The target is a calcineurin-like phosphoesterase domain-containing protein from a Chloroflexota bacterium, possibly just one domain of it. The site comprised a short stretch of helix and loop, together with nearby helical surfaces. The binder was a 118-residue nanobody, numbered here sequentially along its chain. Nothing was measured experimentally: all structures and binding effects are computational predictions.

Target sequence: MADDLHLVDYGLFGVGALRFARDRPNTEVLLGNHEVAMLWALRDQTRIGWWISIGGQRHDLDELRKDEPLQQWVRERPALVKLSDGTLVQHCGNDAYLRIGSAVDSINQGVKELLQSGDEPLLWDLLSSANIFETQPARLDRYLELMQGRRVVFGHKPHGGSKAMRYHGGKAINFDGGLSTSHRLYRRGAPPAASVGPLDP

Starting nanobody: EVQLVESGGGLVQAGGSLRLSCAASGSNYTPFLQRWYRQAPGKQRELVASISMFGGPDYVDSVKGRFTISRDNAENTLYLQMNSLKPEDTAVYYCWDIDLDNLDVDYWGQGTQVTVSS

A model of the two together, with the target as the first chain:
């Protein structure tokens, strides 16, 4: 059966967005750099100023602090997934994950361990580095070969449109959903999400 | 001038064990995405196991629970411990890495033969 999965990269949308995505059927939420930053600020009060400077809200930390099941659910989000058609879906459009693995399961386990250990520089770099696949097809081709993937779908930097931006014959797709920050559209129950299933050329 | 040199291969009976070593030398080499591949006669080279510079090991299904990839950063050496060997494991085993700064540059060892008799 082809995966019919709504993948969500929430950025700075806050706790309401996380609860909505968690409760939405057929939806997988990926761990992004802002989710990591939120978890760090929850654990370390000296990070709250920084969390706010990147667009975070203090009330989201207060809400998250009193919702341990949500905290745990966020910690367990995959950093990337591979769909049955060979599509890789990840937060950033780059090859940084190769530093911790070249298979989805080992990368996701490594990210979980980095979250637990508090190795903040490596984890942040993995989740916040610039997209490169849009402009570097040689790096993209090599990444897909090493990961045994057919294409990569990513966000991190919104393109502003409502449609995915395809590059290099569809081997790289920036599919941000157009709402990588908290907006009024999310509050109306329409998640800022990309629907990623079997993609047409 | 990065060189990878495998050793530790040989003839072993089914059920036996071998430990392969891959010694790395050369200036400017940084272990990055280290792998063991194998190639049986008449077959394509296939991945066996990998370990990235900051990550844990990963294995193909056919060797999980029997093979262990590991490294010794002080000795700049990659290992493959192979237990419960089967005749199907007979192959030339290669260590491999990729250049950290240029993903188009591969480093291959010359290979070490593993033969598992039934």
């Amino acid at each position: 059966m082809a995966d019919d999965l709504h993948l969500v990269d929430y950025g700075l949308f806050g706790v309401g967005a996380l609860r909505f995505a968690r409760d939405r059927p057929n939806t997988e939420v990926l761990l992004g750099n802002h989710e990591v930053a939120m978890l760090w600020a929850l654990r370390d009060q000296t990070r709250i100023g920084w969390w706010i400077s990147i667009g975070g809200q203090r009330h989201d930390l207060d809400e998250l602090r009193k919702d341990e099941p949500l905290q745990q659910w966020v910690r367990e989000r995959p950093a990337l997934v591979k769909l049955s058609d060979g599509t890789l879906v990840q937060h950033c459009g780059n090859d940084a994950y190769l530093r911790i693995g070249s298979a989805v399961d080992s990368i996701n386990q490594g990210v979980k361990e980095l979250l637990q250990s508090g190795d903040e520089p490596l984890l942040w770099d993995l989740l916040s580095s610039a997209n490169i696949f849009e402009t570097q097809p040689a790096r993209l081709d090599r990444y897909l070969e090493l990961m045994q993937g057919r294409r990569v779908v990513f966000g991190h930097k919104p393109h502003g449109g409502s449609k995915a931006m395809r590059y290099h014959g569809g081997k790289a797709i920036n599919f941000d959903g157009g709402l990588s920050t908290s907006h009024r559209l999310y509050r109306r129950g329409a998640p800022p999400a990309a629907s990623v299933g079997p993609l047409d050329p | 001038e990065v060189q990878l040199v495998e050793s530790g291969g040989g003839l072993v009976q089914a059920g036996g064990s071998l430990r392969l070593s891959c010694a790395a030398s050369g200036s400017n080499y940084t272990p990055f995405l280290q792998r063991w591949y194998r190639q049986a006669p008449g077959k394509q080279r296939e991945l066996v196991a990998s370990i990235s510079m900051f990550g844990g090991p990963d294995y193909v299904d056919s060797v999980k629970g029997r093979f262990t990839i590991s490294r010794d950063n002080a000795e700049n050496t990659l290992y493959l411990q192979m237990n419960s060997l089967k005749p199907e494991d007979t192959a030339v085993y290669y260590c491999w890495d990729i250049d950290l700064d240029n993903l188009d540059v591969d480093y291959w060892g010359q290979g070490t033969q593993v033969t598992v008799s039934s």

In the starting model, the nanobody's CDR1 and CDR2 lay along the target from Leu98 to Ser102. CDR1 also reached target Leu146, while CDR3 met Leu146 and Arg142.

## Variant 1

Replacing Phe32 with Val and Ser52 with Thr was predicted to weaken binding. In CDR1, Phe32 had covered target Leu98 and Arg99, whereas the smaller Val only grazed Arg99. In CDR2, Thr52 exchanged the serine's hydrogen bonds to the target's Leu98 and Gly101 backbone for one to Arg99, and binder Phe54 lost its backbone bond there. Either replacement could have been responsible.

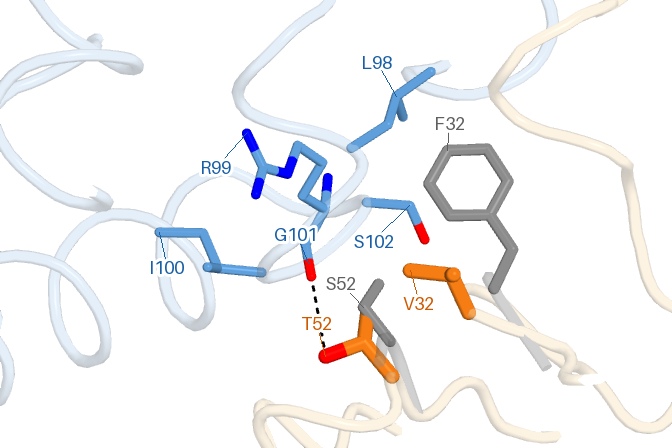
Ser52 to Thr and Phe32 to Val beside target Leu98 to Ser102, with old side chains gray, new ones orange and target residues blue. Only one of the repeated predictions is pictured each time, with dashes for its possible hydrogen bonds; the discussion ignores those that don't recur across predictions.

## Variant 2

Ser50 to Asn with Phe54 to Tyr, both in CDR2, was strongly disfavored by the calculation. Position 50 stayed marginal to target Ser102. Tyr54 gave up the backbone hydrogen bond to target Arg99 and settled against Ile100, Gly110, Glu113, Leu114 and Leu122, while binder Ser52 lost its bonds to the target backbone. The new contacts apparently did not compensate.

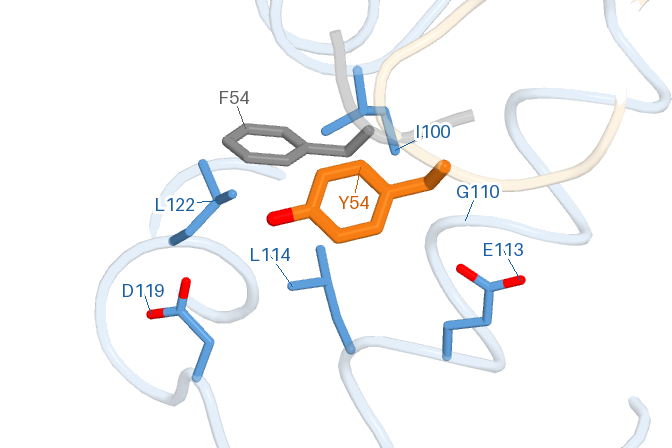
Phe54 to Tyr near target Ile100, Glu113, Leu114 and Leu122, with the old binder laid onto the new pose.

## Variant 3

With Phe54 to Gly and Asp106 to Ser, the nanobody was predicted to bind far more weakly, and it could not be placed reliably. The pair removed both a ring that had rested against target Arg99 and Leu122 and the CDR3 carboxylate that had formed a salt bridge with target Arg142.

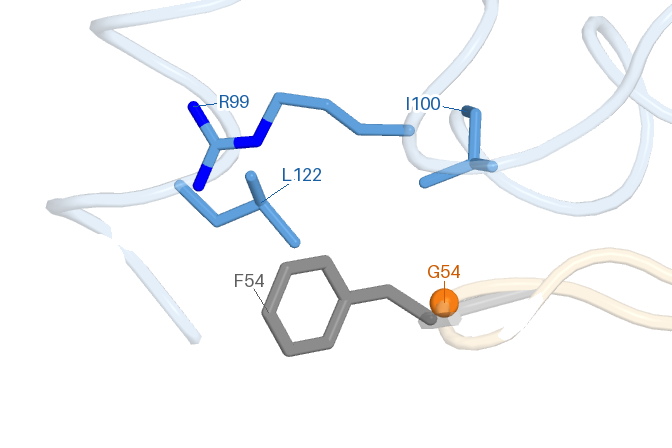
Phe54 to Gly, with target Arg99, Ile100 and Leu122.

## Variant 4

The calculation disfavored Phe32 to Leu combined with Asp58 to Glu. The pose shifted, taking position 32 from target Leu98 and Arg99 to Ile100. In CDR2, the longer Glu58 rested against target Ala103 but came close to Asp105, where like charges may have repelled.

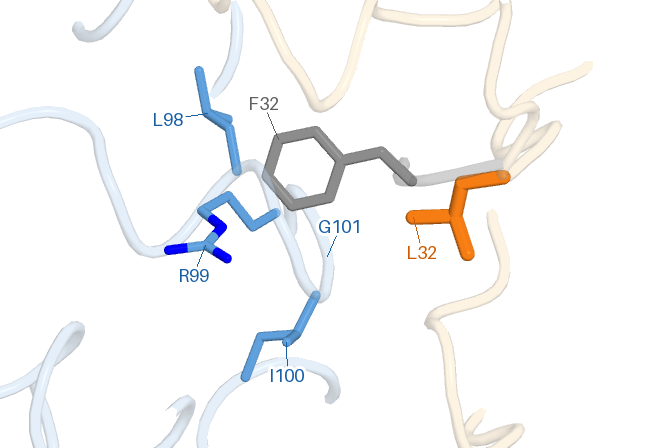
Phe32 to Leu near target Leu98 to Gly101, with the old binder laid onto the new pose.

## Variant 5

Arg35 to Asn together with Ser52 to Arg was predicted to weaken binding greatly. No dependable pose emerged. Arg35, in CDR1, had hydrogen-bonded to target Ser102 and the Leu146 backbone, a span Asn probably could not cover. An arginine at 52 may also have been too bulky so near the target backbone.

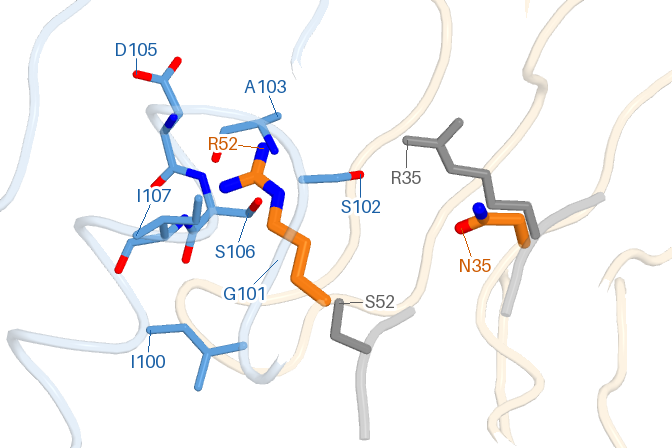
Ser52 to Arg and Arg35 to Asn, laid onto the earlier pose, near target Ile100 to Ala103 and Asp105 to Ile107.

## Variant 6

Ser50 to Asp and Asp106 to Glu were heavily disfavored as a pair, leaving the placement uncertain. Ser50 had only brushed target Ser102, and Glu kept the charge that Asp106 had offered Arg142. The earlier contacts therefore did not explain so large a loss.

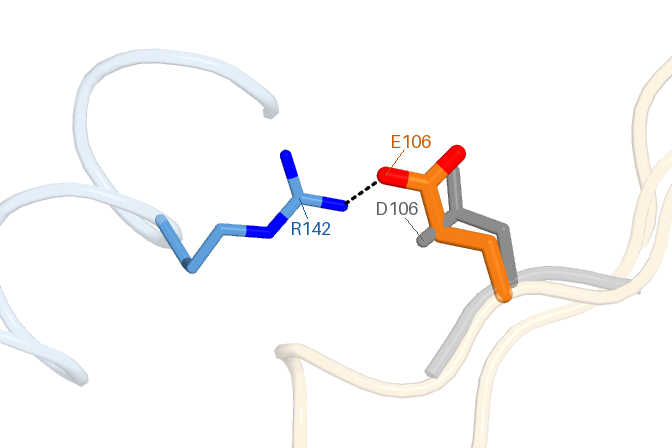
Asp106 to Glu, with target Arg142.

## Variant 7

The variant carrying Arg35 to Lys and Gly56 to Leu was predicted to bind much more weakly, with no trustworthy pose. Lys kept the charge but lacked the branched guanidinium that had linked target Ser102 and Leu146. Leu56 added bulk to CDR2 where glycine had just skimmed target Ile100.

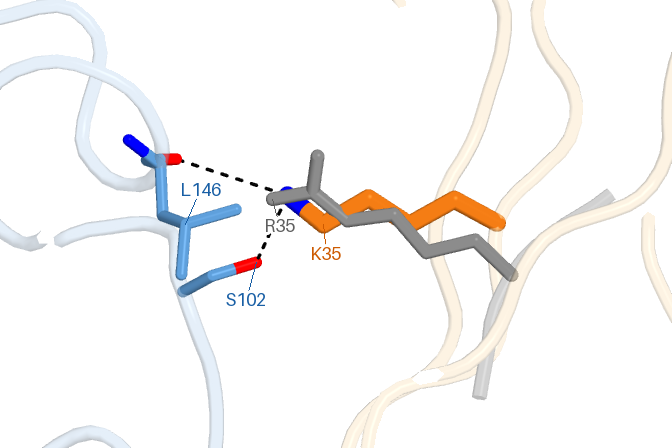
Arg35 to Lys, with target Ser102 and Leu146.

## Variant 8

Leu33 to Phe with Arg35 to Lys was also strongly disfavored, and the complex was again unresolved. Both CDR1 residues had contacted target Ser102 and Leu146. A ring at 33 may have crowded that space, though the recurrence of Lys35 cast suspicion on the missing arginine.

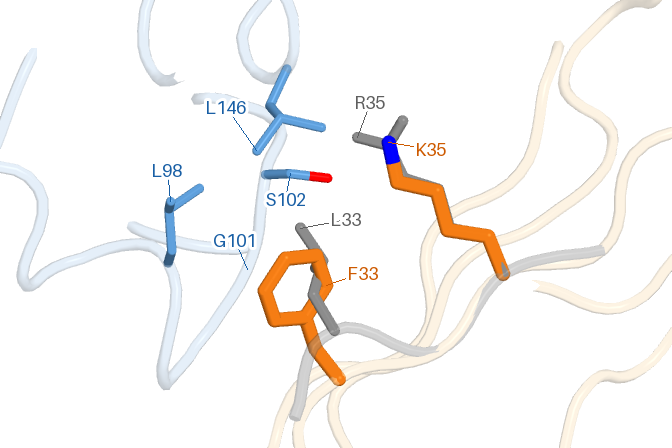
Leu33 to Phe and Arg35 to Lys, laid onto the earlier pose, with target Leu98, Gly101, Ser102 and Leu146.

## Variant 9

A large weakening of binding was predicted for Gly55 to Leu with Leu103 to Thr. No reliable arrangement was found. Gly55 had lain at the edge of target Arg99 and Ile100, perhaps with little room for a side chain. In CDR3, Leu103 had leaned against target Arg142, which the shorter Thr might cover less well.

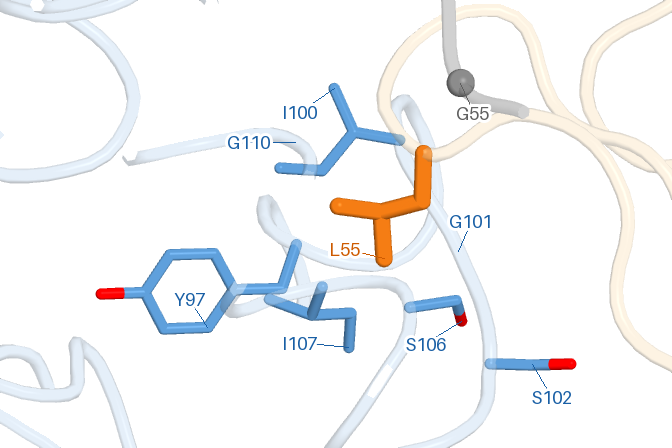
Gly55 to Leu, laid onto the earlier pose, near target Tyr97, Ile100, Ser106 and Ile107.

## Variant 10

Asp58 to His plus Leu103 to Gln was sharply disfavored by the calculation, which gave no convincing pose. Asp58 had made only slight contact with target Ala103 and Ser106. A polar replacement at binder position 103 had now twice accompanied a large loss, suggesting that hydrophobic contact with the stem of target Arg142 mattered.

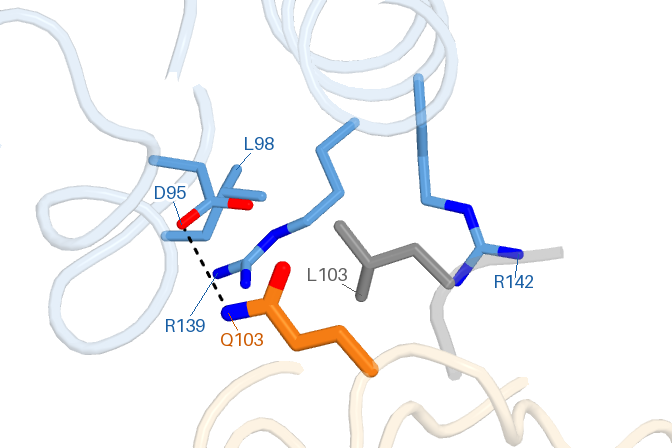
Leu103 to Gln, with target Asp95, Leu98, Arg139 and Arg142.

## Variant 11

Ser52 to Ala with Pro57 to Ile was predicted to strengthen binding. Ala52 gave up the serine's hydrogen bonds and nestled against target Ile100 and Gly101, while Ile57, like the proline, hardly reached Ser106. Binder Gly56 gained a backbone hydrogen bond to target Ile100, and Phe54 now touched that residue too. A smaller side chain, or release of the proline's constraint, may have let CDR2 settle closer. Both replacements were carried forward.

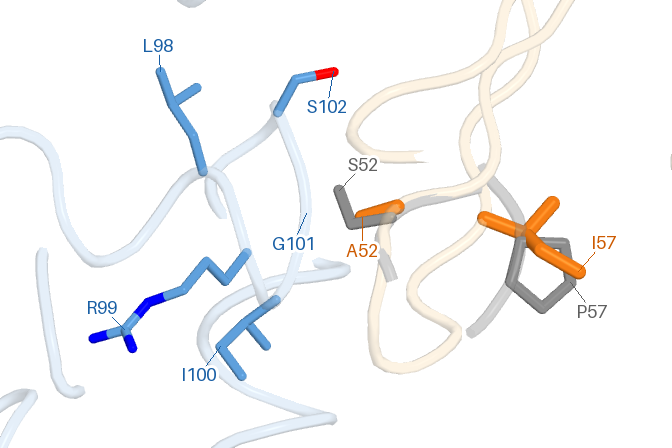
Ser52 to Ala and Pro57 to Ile, with target Leu98 to Ser102.

## Variant 12

The calculation favored Phe32 to Leu with Asp104 to Ala over the best design so far, and both were kept. Leu32 preserved the contacts with target Leu98 and Arg99, unlike in variant 4. Position 104, in CDR3, had no persistent target contact before or after. Binder Ser50 gained a hydrogen bond to target Ser102, and binder Leu103 reached target Asp95, so the benefit may have been indirect.

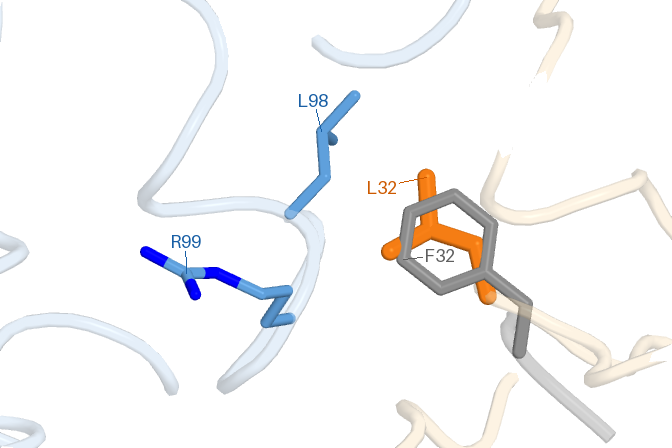
Phe32 to Leu, with target Leu98 and Arg99.

## Variant 13

Arg35 to Thr and Asp106 to Tyr gave a nanobody predicted to bind far more weakly. Thr35 no longer reached target Ser102 or Leu146, and Tyr106 offered only a glancing contact in place of the salt bridge to Arg142. Losing both polar anchors probably accounted for the drop.

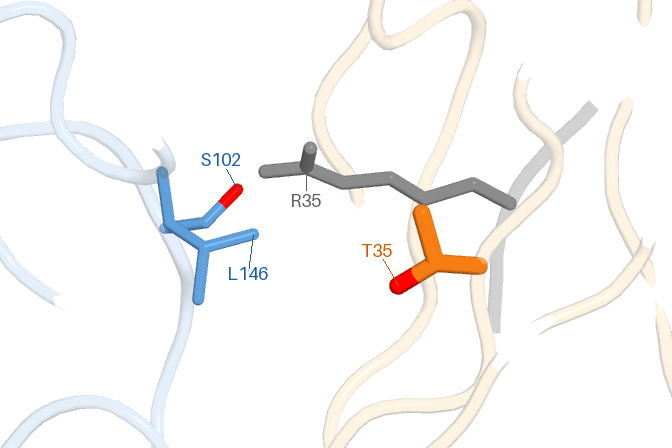
Arg35 to Thr, with target Ser102 and Leu146.

## Variant 14

Leu33 to Ile with Asp58 to Glu was predicted to weaken binding. Ile33 kept contact with target Leu98 but lost Ser102. In the best design so far, Asp58 hydrogen-bonded to target Ser106 and the Ser102 backbone, and Glu retained only the Ser106 bond. Binder Ser50 also let go of Ser102, pointing to a looser hold on this target loop.

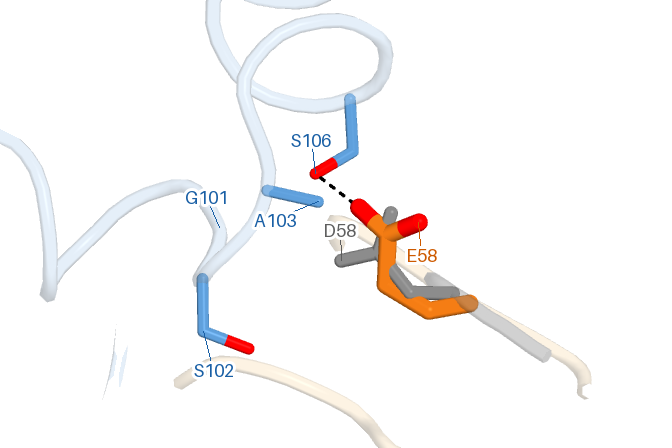
Asp58 to Glu, with target Gly101, Ser102, Ala103 and Ser106.

## Variant 15

Asp58 to Leu alongside Asp106 to Glu was disfavored by the calculation. Leu58 still touched target Ala103, but its hydrocarbon side chain could not hydrogen-bond to Ser102 or Ser106. Glu106 maintained the salt bridge with target Arg142, making position 58 the likelier cause.

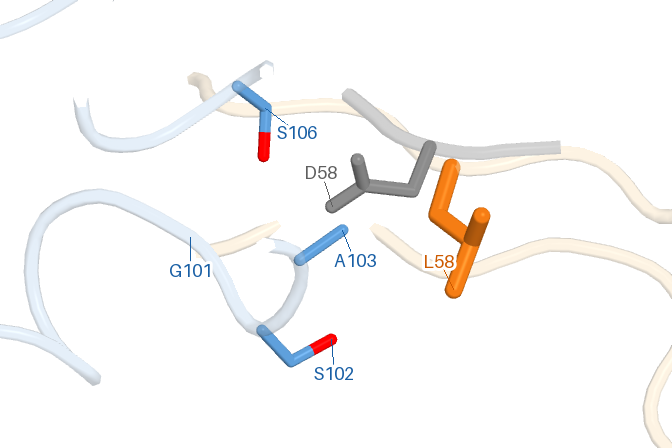
Asp58 to Leu, with target Gly101, Ser102, Ala103 and Ser106.

## Variant 16

With Met53 to Tyr and Phe54 to Leu, the nanobody was predicted to bind more tightly, and this became the best design so far. In CDR2, Tyr53 lay against target Arg99 without the methionine's backbone hydrogen bond. Leu54 kept its own backbone bond to Arg99 and its Ile100 contact, but left Leu122. Binder Asp101 gained a salt bridge to Arg99, and Leu33 regained target Leu146, which together may have outweighed the losses.

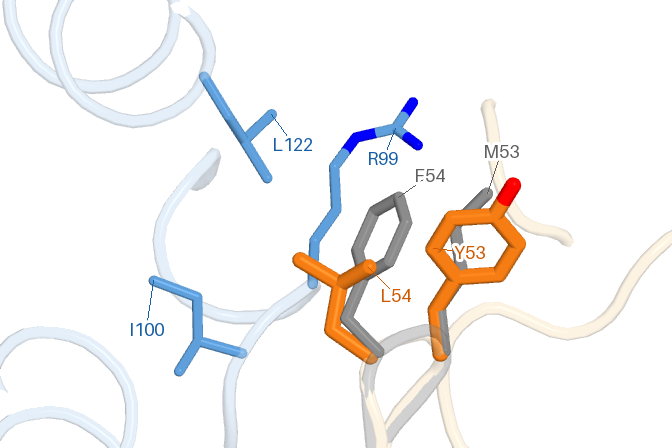
Phe54 to Leu and Met53 to Tyr, with target Arg99, Ile100 and Leu122.

## Variant 17

Ala52 to Ser with Leu100 to Tyr left predicted binding about the same, so neither was kept. Ser52 added hydrogen bonds to the target backbone at Arg99 and Ile100, and Tyr100, in CDR3, added one to Arg99. The salt bridge from binder Asp101 disappeared, possibly cancelling those gains.

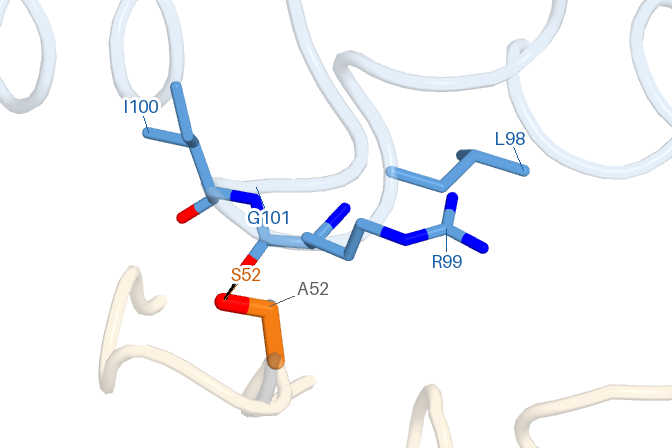
Ala52 to Ser, with target Leu98 to Gly101.

## Variant 18

The calculation was essentially indifferent to Ile57 to Val with Leu100 to Phe, and the pair was not adopted. Val57 stayed peripheral to target Ser106, and Phe100 lay against target Arg99 as the leucine had. Binder Asp101 again lost its salt bridge, hinting that a ring at 100 displaced it, though at no evident net cost.

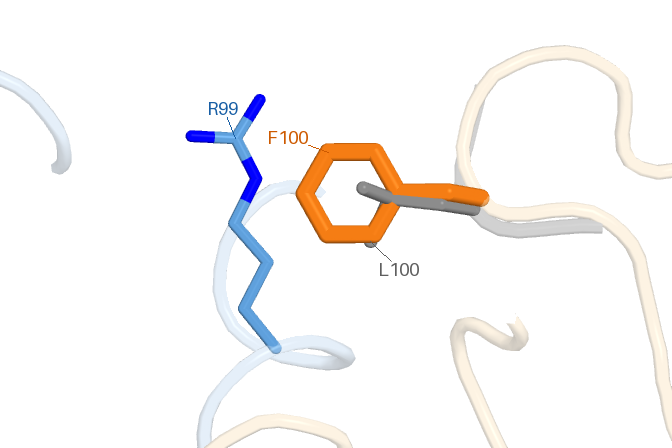
Leu100 to Phe, with target Arg99.

## The final design and the target's preferences

The best design overall was variant 16, predicted to bind far more tightly than the starting nanobody, with a confidently modelled interface. It carried Phe32 to Leu, Ser52 to Ala, Met53 to Tyr, Phe54 to Leu, Pro57 to Ile and Asp104 to Ala.

Final nanobody: EVQLVESGGGLVQAGGSLRLSCAASGSNYTPLLQRWYRQAPGKQRELVASIAYLGGIDYVDSVKGRFTISRDNAENTLYLQMNSLKPEDTAVYYCWDIDLDNLAVDYWGQGTQVTVSS

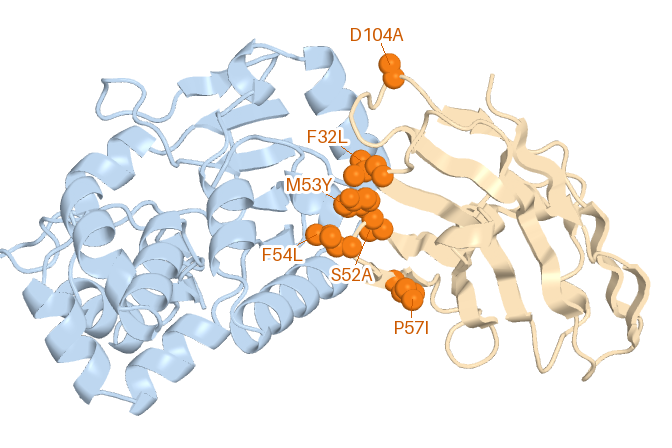
The whole final complex, with the target pale blue, the binder pale orange and side chains that differ from the start as orange spheres.

Because replacements came in pairs, individual preferences remain inferences. The predictions favored a CDR2 lying close along target Arg99 to Gly101, with Ala or Ser at 52, Leu at 54, glycines at 55 and 56, and backbone hydrogen bonds from 54 and 56. Target Arg99 was surrounded by binder Leu32, Tyr53, Leu54 and Leu100, with Asp101 supplying an apparently dispensable opposite charge.

Around target Ser102, the predictions favored the binder's Arg35, Ser50 and Asp58 as hydrogen-bonding partners, and every variant that replaced one of them fared worse. Binder Leu33 and Trp96 covered target Leu146, while target Arg142 was best served by a hydrophobic Leu103 and an acid at 106.

The calculations argued against bulk at binder positions 52, 55 and 56, Gly or Tyr at 54, a polar residue at 103, and loss of the negative charge at 106.